The binder covers a patch of the bacterial ParE-like toxin domain-containing protein where beta strands present hydrophobic and aromatic side chains, bordered by loops and helical segments. Every structure and binding outcome described here comes from computation, not from experiment.

Target sequence: MKHTATPRFWAAYDELPAPIKKLADAHFALLKSDPRHPSLHFKKVGSYWSARVGLRFRALAVETDGGFVWFWIGSHADYDRLIK

Starting minibinder, 71 residues: SEEERIMRRGLTRIRILVEEGHMREAKRAHKKLAAELKHNPRAMRFLKKLRKQMDKGNAAGIAALFAEYAQ

Folding the sequences together gives this model.
């Protein structure tokens, strides 16, 4: 399963608080090794796939034939607006 | 509305797939979105323009349509 990220994802990632960047890195490592780990809450949401990054952040991907392309990361509040 | 949400999310999926070089998947996503919105004339008009540019492999034309939609 291949996981890649867009330039837009990295731009959003770069704006995160440093502790959240560290958490995101750990969560992506876990996603690659154990995608069903309960902490991730990796699930399909309409046309997207969603994963948790700590309690207050989320990341979004689109599925490809070979894996996932991560295009967004941000606060839970911004996620709720985007998913609406 | 539900149809506006379906259009917005579907187009975002198509845009990401095109930008990242997954044109075959993008075309499948386009077909799915068109089927979901087949009774919405404005959506279908836009999707037909988009498909024409996708079939030509016209990256600039595709990007211009996404920019137009975002307005």
């Amino acid at each position: 399963m291949k996981h890649t990220a867009t330039p837009r994802f990295w731009a959003a990632y770069d704006e995160l608080p440093a502790p959240i960047k560290k958490l995101a890195d750990a969560h992506f490592a876990l996603l690659k090794s154990d995608p069903r780990h309960p902490s991730l809450h990796f699930k399909k949401v309409g046309s997207y796939w969603s994963a948790r990054v700590g309690l207050r952040f989320r990341a979004l991907a689109v599925e490809t034939d070979g894996g996932f392309v991560w295009f967004w990361i941000g606060s839970h509040a911004d996620y709720d607006r985007l998913i609406k | 509305s539900e149809e506006e949400r379906i259009m917005r999310r579907g187009l975002t999926r198509i845009r990401i797939l095109v930008e990242e070089g997954h044109m075959r998947e993008a075309k499948r996503a386009h077909k799915k979105l068109a089927a979901e919105l087949k009774h919405n004339p404005r959506a279908m008009r836009f999707l037909k323009k988009l498909r024409k540019q996708m079939d030509k492999g016209n990256a600039a034309g595709i990007a211009a349509l996404f920019a137009e939609y975002a307005q």

Each trial makes substitutions in the parent, meaning the best design so far, and is compared with it.

## Trial 1: R9Q

R9, in binder helix 1, rests against the target's Y48 and I83 and hydrogen-bonds to the I83 backbone. Does R9Q weaken binding?

No, it is predicted to strengthen it greatly. Q9 keeps the Y48 contact and the I83 bond, and adds a bond to the target's S47 backbone. The shorter, neutral amide probably fits better between these backbone groups. This variant becomes the parent.

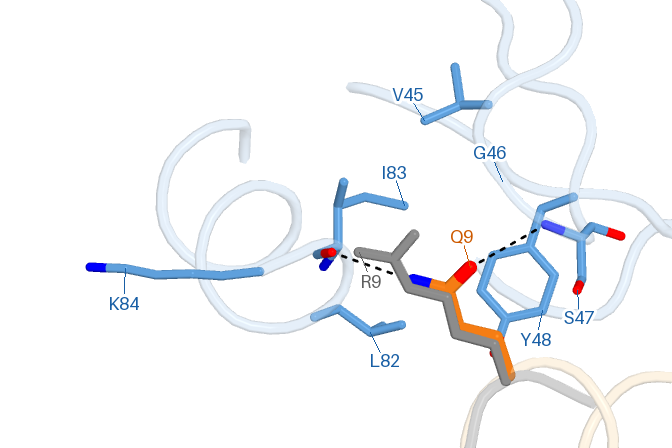
R9Q near target S47, Y48 and I83, with the old side chain gray, the new one orange and target residues blue. Dashes in these pictures mark polar contacts in a single prediction; the text goes by what most predictions agree on, which may be fewer bonds.

## Trial 2: R5H/E25Y

The binder's R5 (helix 1) lies against target K84, while its E25 (helix 2) touches target T64 and D65 and hydrogen-bonds to the D65 backbone. How does R5H/E25Y stack up against the parent?

Far behind it in predicted binding. The variant cannot be placed reliably on the target, so contacts offer no explanation.

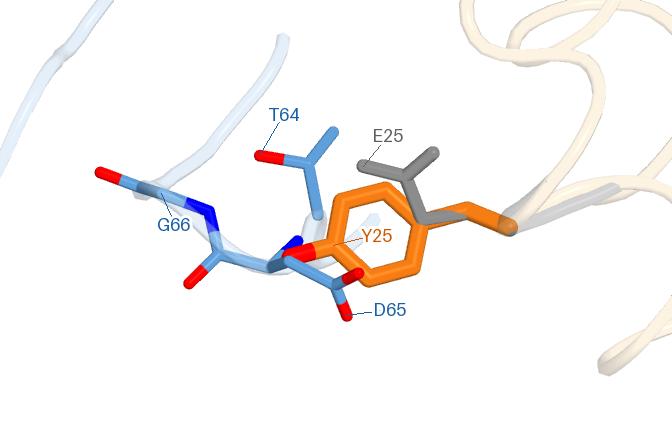
E25Y overlaid on the parent's pose, near target T64 and D65.

## Trial 3: R13K/K32E

R13, in binder helix 1, contacts target S47 and V62, whereas K32 in helix 2 has no lasting contact. Is R13K/K32E an upgrade?

Yes, a predicted upgrade, and both substitutions carry forward. K13 still lies against V62, and E32 stays out of the interface. Lysine's slimmer tip may suit the site, though the change in charge at position 32 could also contribute.

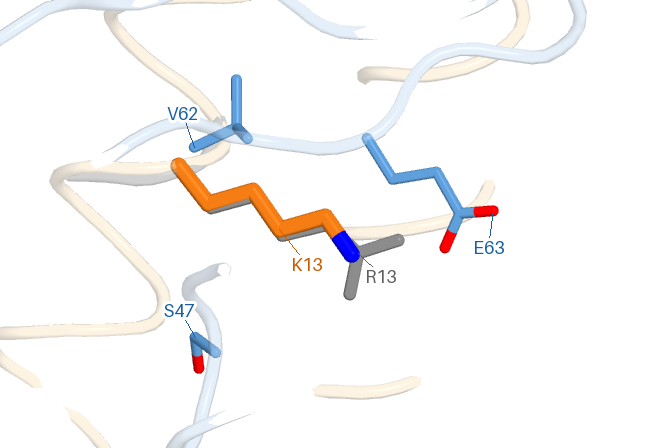
R13K beside target S47, V62 and E63.

## Trial 4: Q9L/L17V

In binder helix 1, Q9 touches target Y48 and bonds to the S47 and I83 backbones, while L17 meets target V62. Would Q9L/L17V hurt how the binder sticks?

Yes, it is predicted to hurt badly. L9 retains Y48 but cannot make glutamine's hydrogen bonds, and the shorter V17 only grazes target V62 and T64. Either loss may outweigh the contacts gained elsewhere.

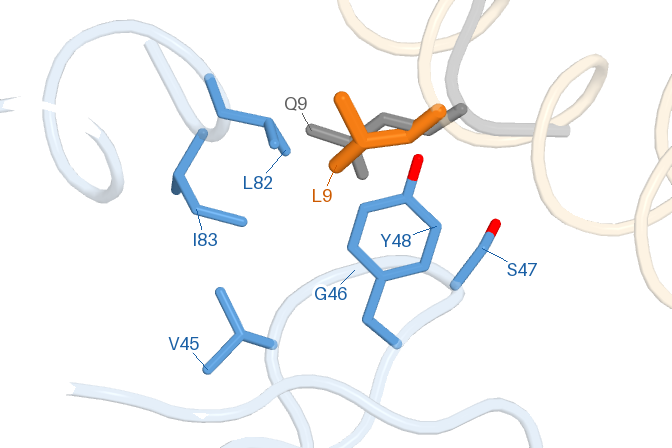
Q9L among target S47, Y48 and I83.

## Trial 5: K13G

The binder's K13 leans on V62 in a target strand. Does K13G weaken binding?

Yes, predicted binding falls sharply. G13 hardly reaches target Y48 and V62, and binder Q9 loses its bond to target S47. Lysine's hydrocarbon stem probably supplies useful packing, and flexible glycine may also loosen the helix.

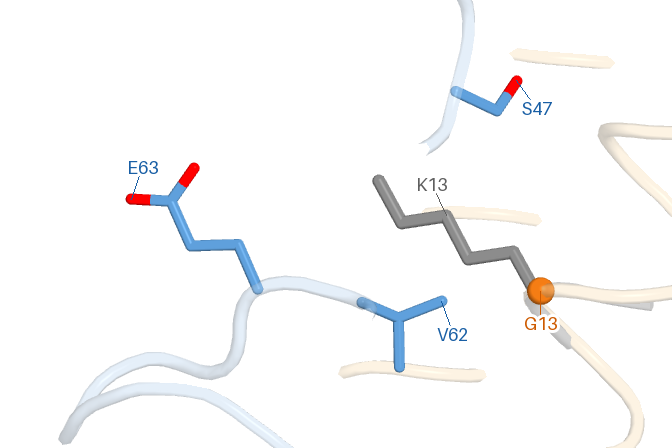
K13G near target S47 and V62.

## Trial 6: E25G/R28Y

In binder helix 2, E25 sits against target T64 and D65, bonding to the latter's backbone, and R28 forms a salt bridge with D65. How does E25G/R28Y compare with the parent?

It is computed to fall far behind, and no dependable bound arrangement emerges. Glycine has no side chain and tyrosine no positive charge, so a lost hold on this target loop is plausible but unconfirmed.

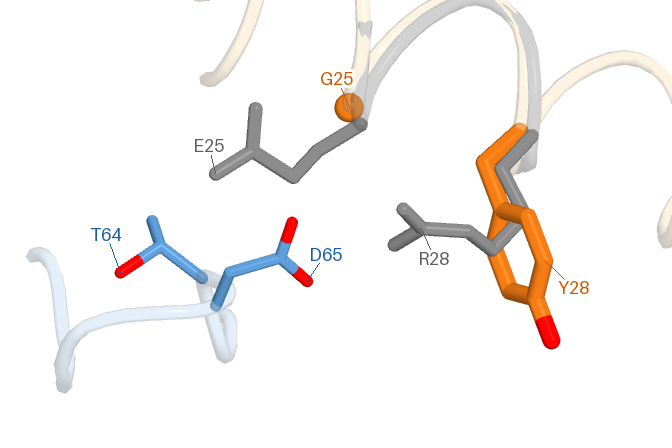
E25G/R28Y overlaid on the parent's pose, beside target T64 and D65.

## Trial 7: Q9M/E25D

The binder's Q9 bonds to the target's S47 and I83 backbones and touches Y48. Its E25 contacts target T64 and D65, placing two negative charges close together. Is Q9M/E25D an upgrade?

Yes, it is modelled as an upgrade and becomes the parent. M9 trades the hydrogen bonds for packing against target G46, Y48 and I83. D25 keeps T64 and a bond to the D65 backbone without the close approach of like charges. Binder R5 gains a bond to the I83 backbone, while binder R24 loses its salt bridge to D65. Better packing, less repulsion or both may explain the gain.

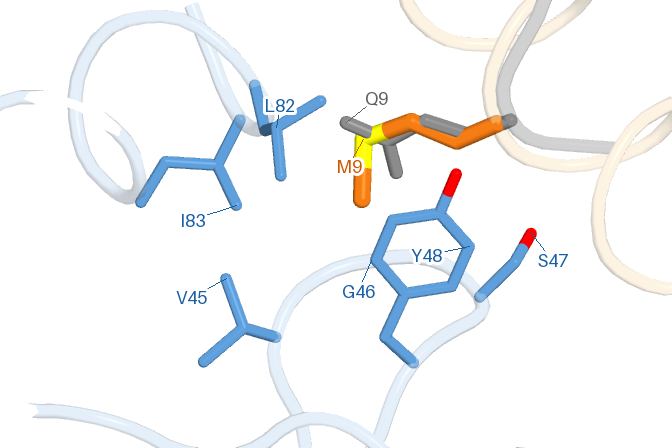
Q9M among target G46, Y48 and I83.

## Trial 8: I16F/R28Q

I16, in binder helix 1, nestles among the target's strand residues V62, V69 and F71. Binder R28 now only brushes target T64 and D65. Would I16F/R28Q hurt binding?

Yes, the expected harm is large, and the binder's placement becomes uncertain. A phenyl ring may be too bulky here, but its effect cannot be separated from that of R28Q.

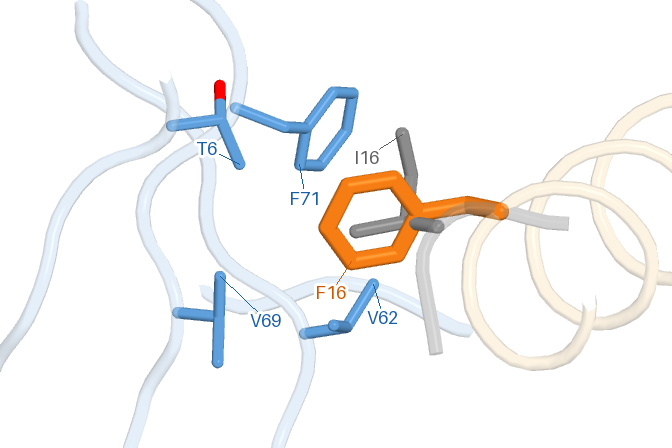
I16F near target V62, V69 and F71.

## Trial 9: R8L/D25K

The binder's R8, in helix 1, hydrogen-bonds to the backbones of target L82 and K84. Its D25 touches target T64 and bonds to the D65 backbone. Does R8L/D25K weaken binding?

Yes, severely, according to the prediction. K25 forms a salt bridge with D65, but L8 makes no stable contact and the binder shifts, parting its M9 from target I83. Losing arginine's backbone bonds may cost more than the new charge pair returns, although K25 could itself contribute to the shift.

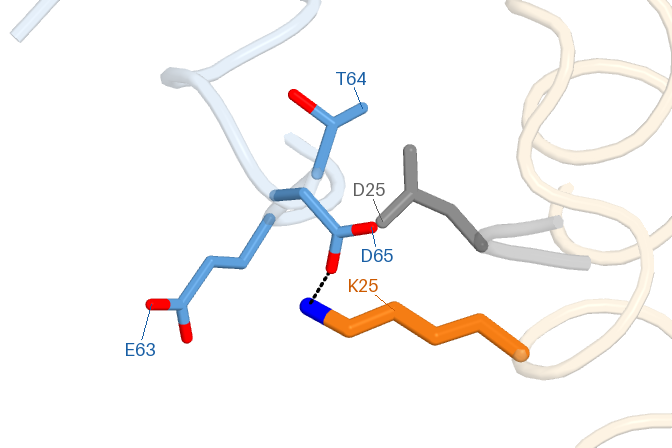
D25K beside target E63, T64 and D65.

## Trial 10: R5D/E20I

In binder helix 1, R5 touches target K84 and bonds to the I83 backbone, while E20 rests on target T6. Where does R5D/E20I stand against the parent?

Far behind it in modelled binding. D5 scarcely reaches K84, and I20 meets target V69 instead of T6. Binder M9 and T12 also lose target I83 and F71, respectively, suggesting that one or both substitutions unsettle the helix's seating.

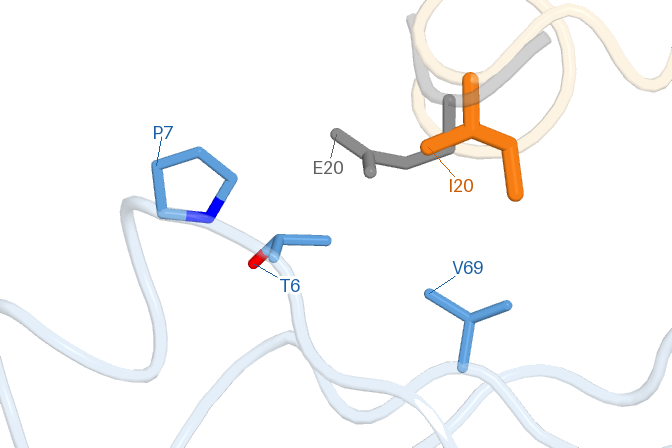
E20I near target T6, P7 and V69.

## Trial 11: I16L

The binder's I16 fits against target V62, V69 and F71. Is I16L an upgrade?

No, it is a predicted downgrade. L16 keeps only F71, which binder T12 no longer touches. Leucine matches isoleucine in size and is similarly hydrophobic, so the position of the branch probably matters.

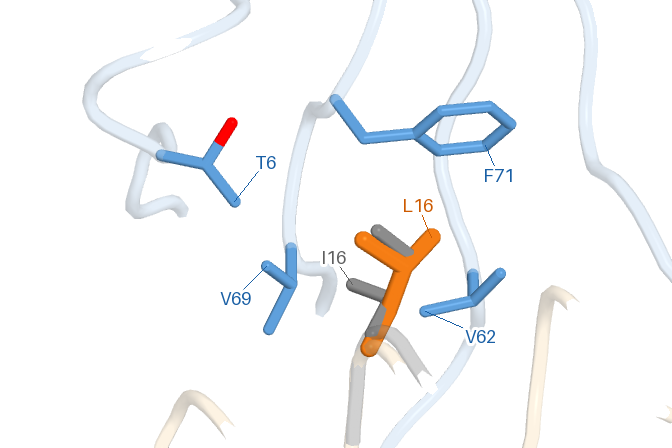
I16L among target V62, V69 and F71.

## Trial 12: T12I/L17Y

In binder helix 1, T12 sits against target Y48 and F71, and L17 against target V62. Would T12I/L17Y hurt the binder's hold?

Yes, it is expected to hurt a great deal. Both positions keep their partners, and Y17 adds a bond to the target's E63 backbone. However, binder K13, I16 and D25 lose target S47, V62 and T64, respectively. The added bulk may prop these neighbours away from the surface.

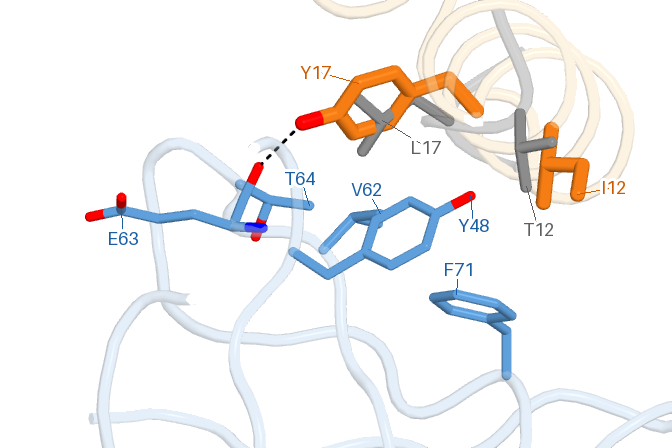
T12I/L17Y near target Y48, V62, E63 and F71.

## Trial 13: R24K/H39D

Neither the binder's R24, in helix 2, nor its H39, in a loop, contacts the target consistently. Does R24K/H39D weaken binding?

No, predicted binding looks about the same. K24 and D39 also stay clear of the target, which probably explains why. The parent is retained.

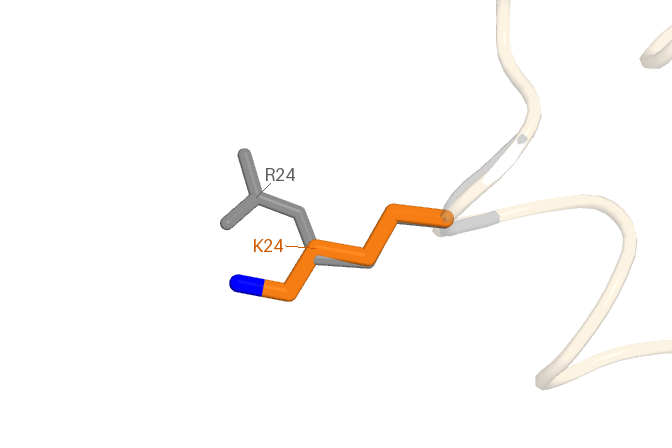
R24K, with no target residue near enough to draw.

## Trial 14: I16M

The binder's I16 spans target V62, V69 and F71. How does I16M stack up against the parent?

Behind it in computed binding. M16 touches the target's R8 and F71 but leaves both valines, and a new salt bridge from binder E19 to target R8 does not make up the difference. Like leucine, methionine lacks the branch near the backbone that seems to fit this spot.

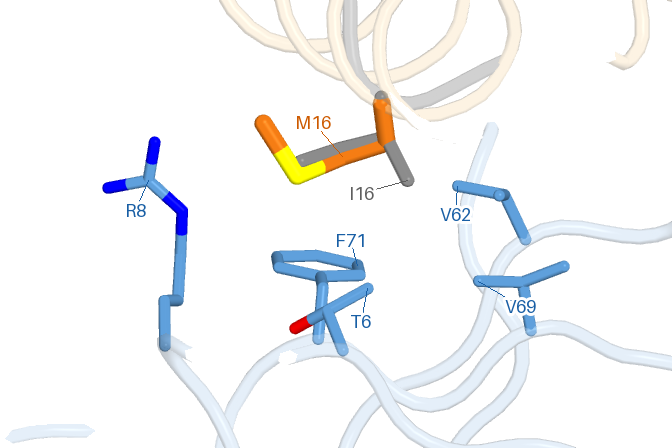
I16M among target R8, V62, V69 and F71.

## Trial 15: K13L/R28Y

In this parent, binder K13 lies along target S47 and V62, and binder R28 skims target T64 and D65. Is K13L/R28Y an upgrade?

No, it is a steep predicted downgrade. Without a trustworthy model of the complex, the loss cannot be traced to either substitution.

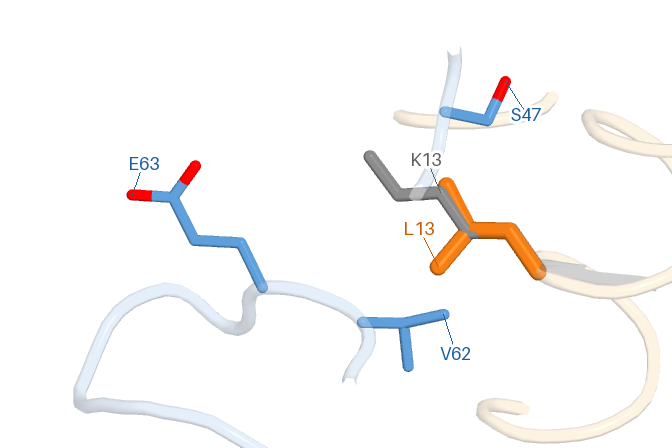
K13L overlaid on the parent's pose, near target S47 and V62.

## Trial 16: G10N/K13Y

In binder helix 1, G10 just reaches target S47, and K13 contacts target S47 and V62. Would G10N/K13Y hurt binding?

Yes, it is predicted to hurt greatly. No well-defined binding position is found, so crowding near S47 by the larger side chains is only a possible reason.

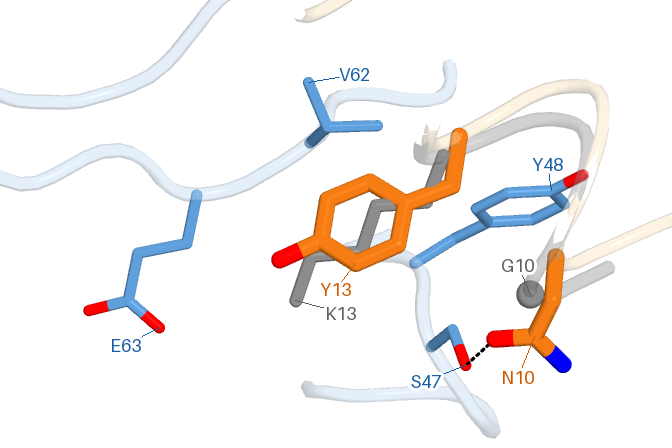
G10N/K13Y near target S47, Y48 and V62.

## Trial 17: M9E/K13R

The binder's M9 lies against target G46, Y48 and I83, and its K13 against target S47 and V62. Does M9E/K13R weaken binding?

Yes, modelled binding drops steeply. E9 keeps Y48 and bonds to the S47 backbone but gives up G46 and I83, while R13 touches only V62. Binder R5 loses target I83 and K84, and binder R8 loses its bond to target L82. A negative charge may sit poorly among the backbone carbonyls near position 9, though the return to arginine may share the blame.

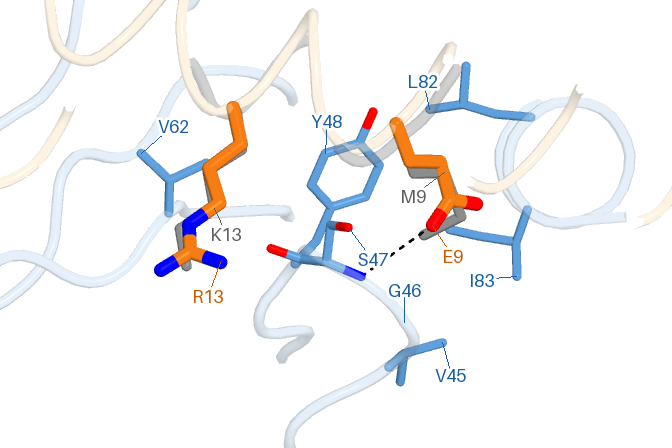
M9E/K13R among target S47, Y48, V62 and I83.

## What the target asks of a binder

The best design comes from trial 7. It carries R9M/R13K/E25D/K32E relative to the start and is predicted to bind far better.

Final sequence: SEEERIMRMGLTKIRILVEEGHMRDAKRAHKELAAELKHNPRAMRFLKKLRKQMDKGNAAGIAALFAEYAQ

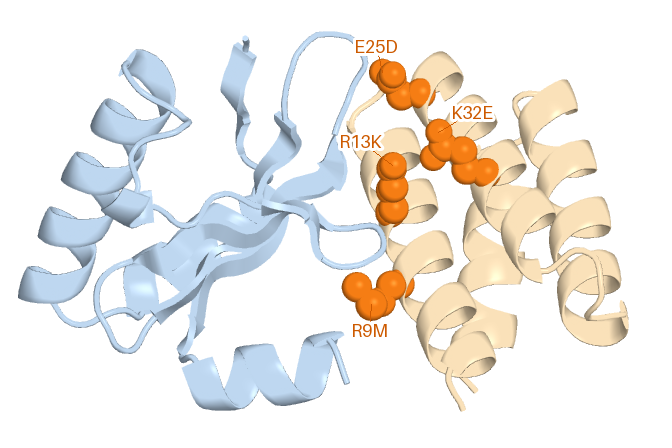
The final complex, with the target pale blue, the binder pale orange and side chains that differ from the start as orange spheres.

The predictions favor an interface carried mainly by binder helix 1. The clearest preferences, from single substitutions, are isoleucine over leucine or methionine at position 16, against target V62, V69 and F71, and lysine over glycine at 13. At binder position 9, they favor a neutral, flexible side chain against target Y48 and I83: glutamine beats arginine, and methionine does better still when paired with E25D.

Evidence from paired substitutions is less specific. It favors keeping binder R5 and R8 to bond with the target backbone from L82 to K84, binder T12 and L17 against the strands, and binder E20 by target T6. At the target's T64 and D65 loop, the best design uses H22, which is never varied, and a short aspartate at 25.

The predictions disfavor variants with added bulk at binder positions 10, 12, 13 or 17, leucine or glutamate at 9, tyrosine, glycine or lysine at 25, or a replacement for R28, although none of these is tested alone. An extra hydrogen bond or salt bridge is not expected to help if the surrounding packing is lost with it.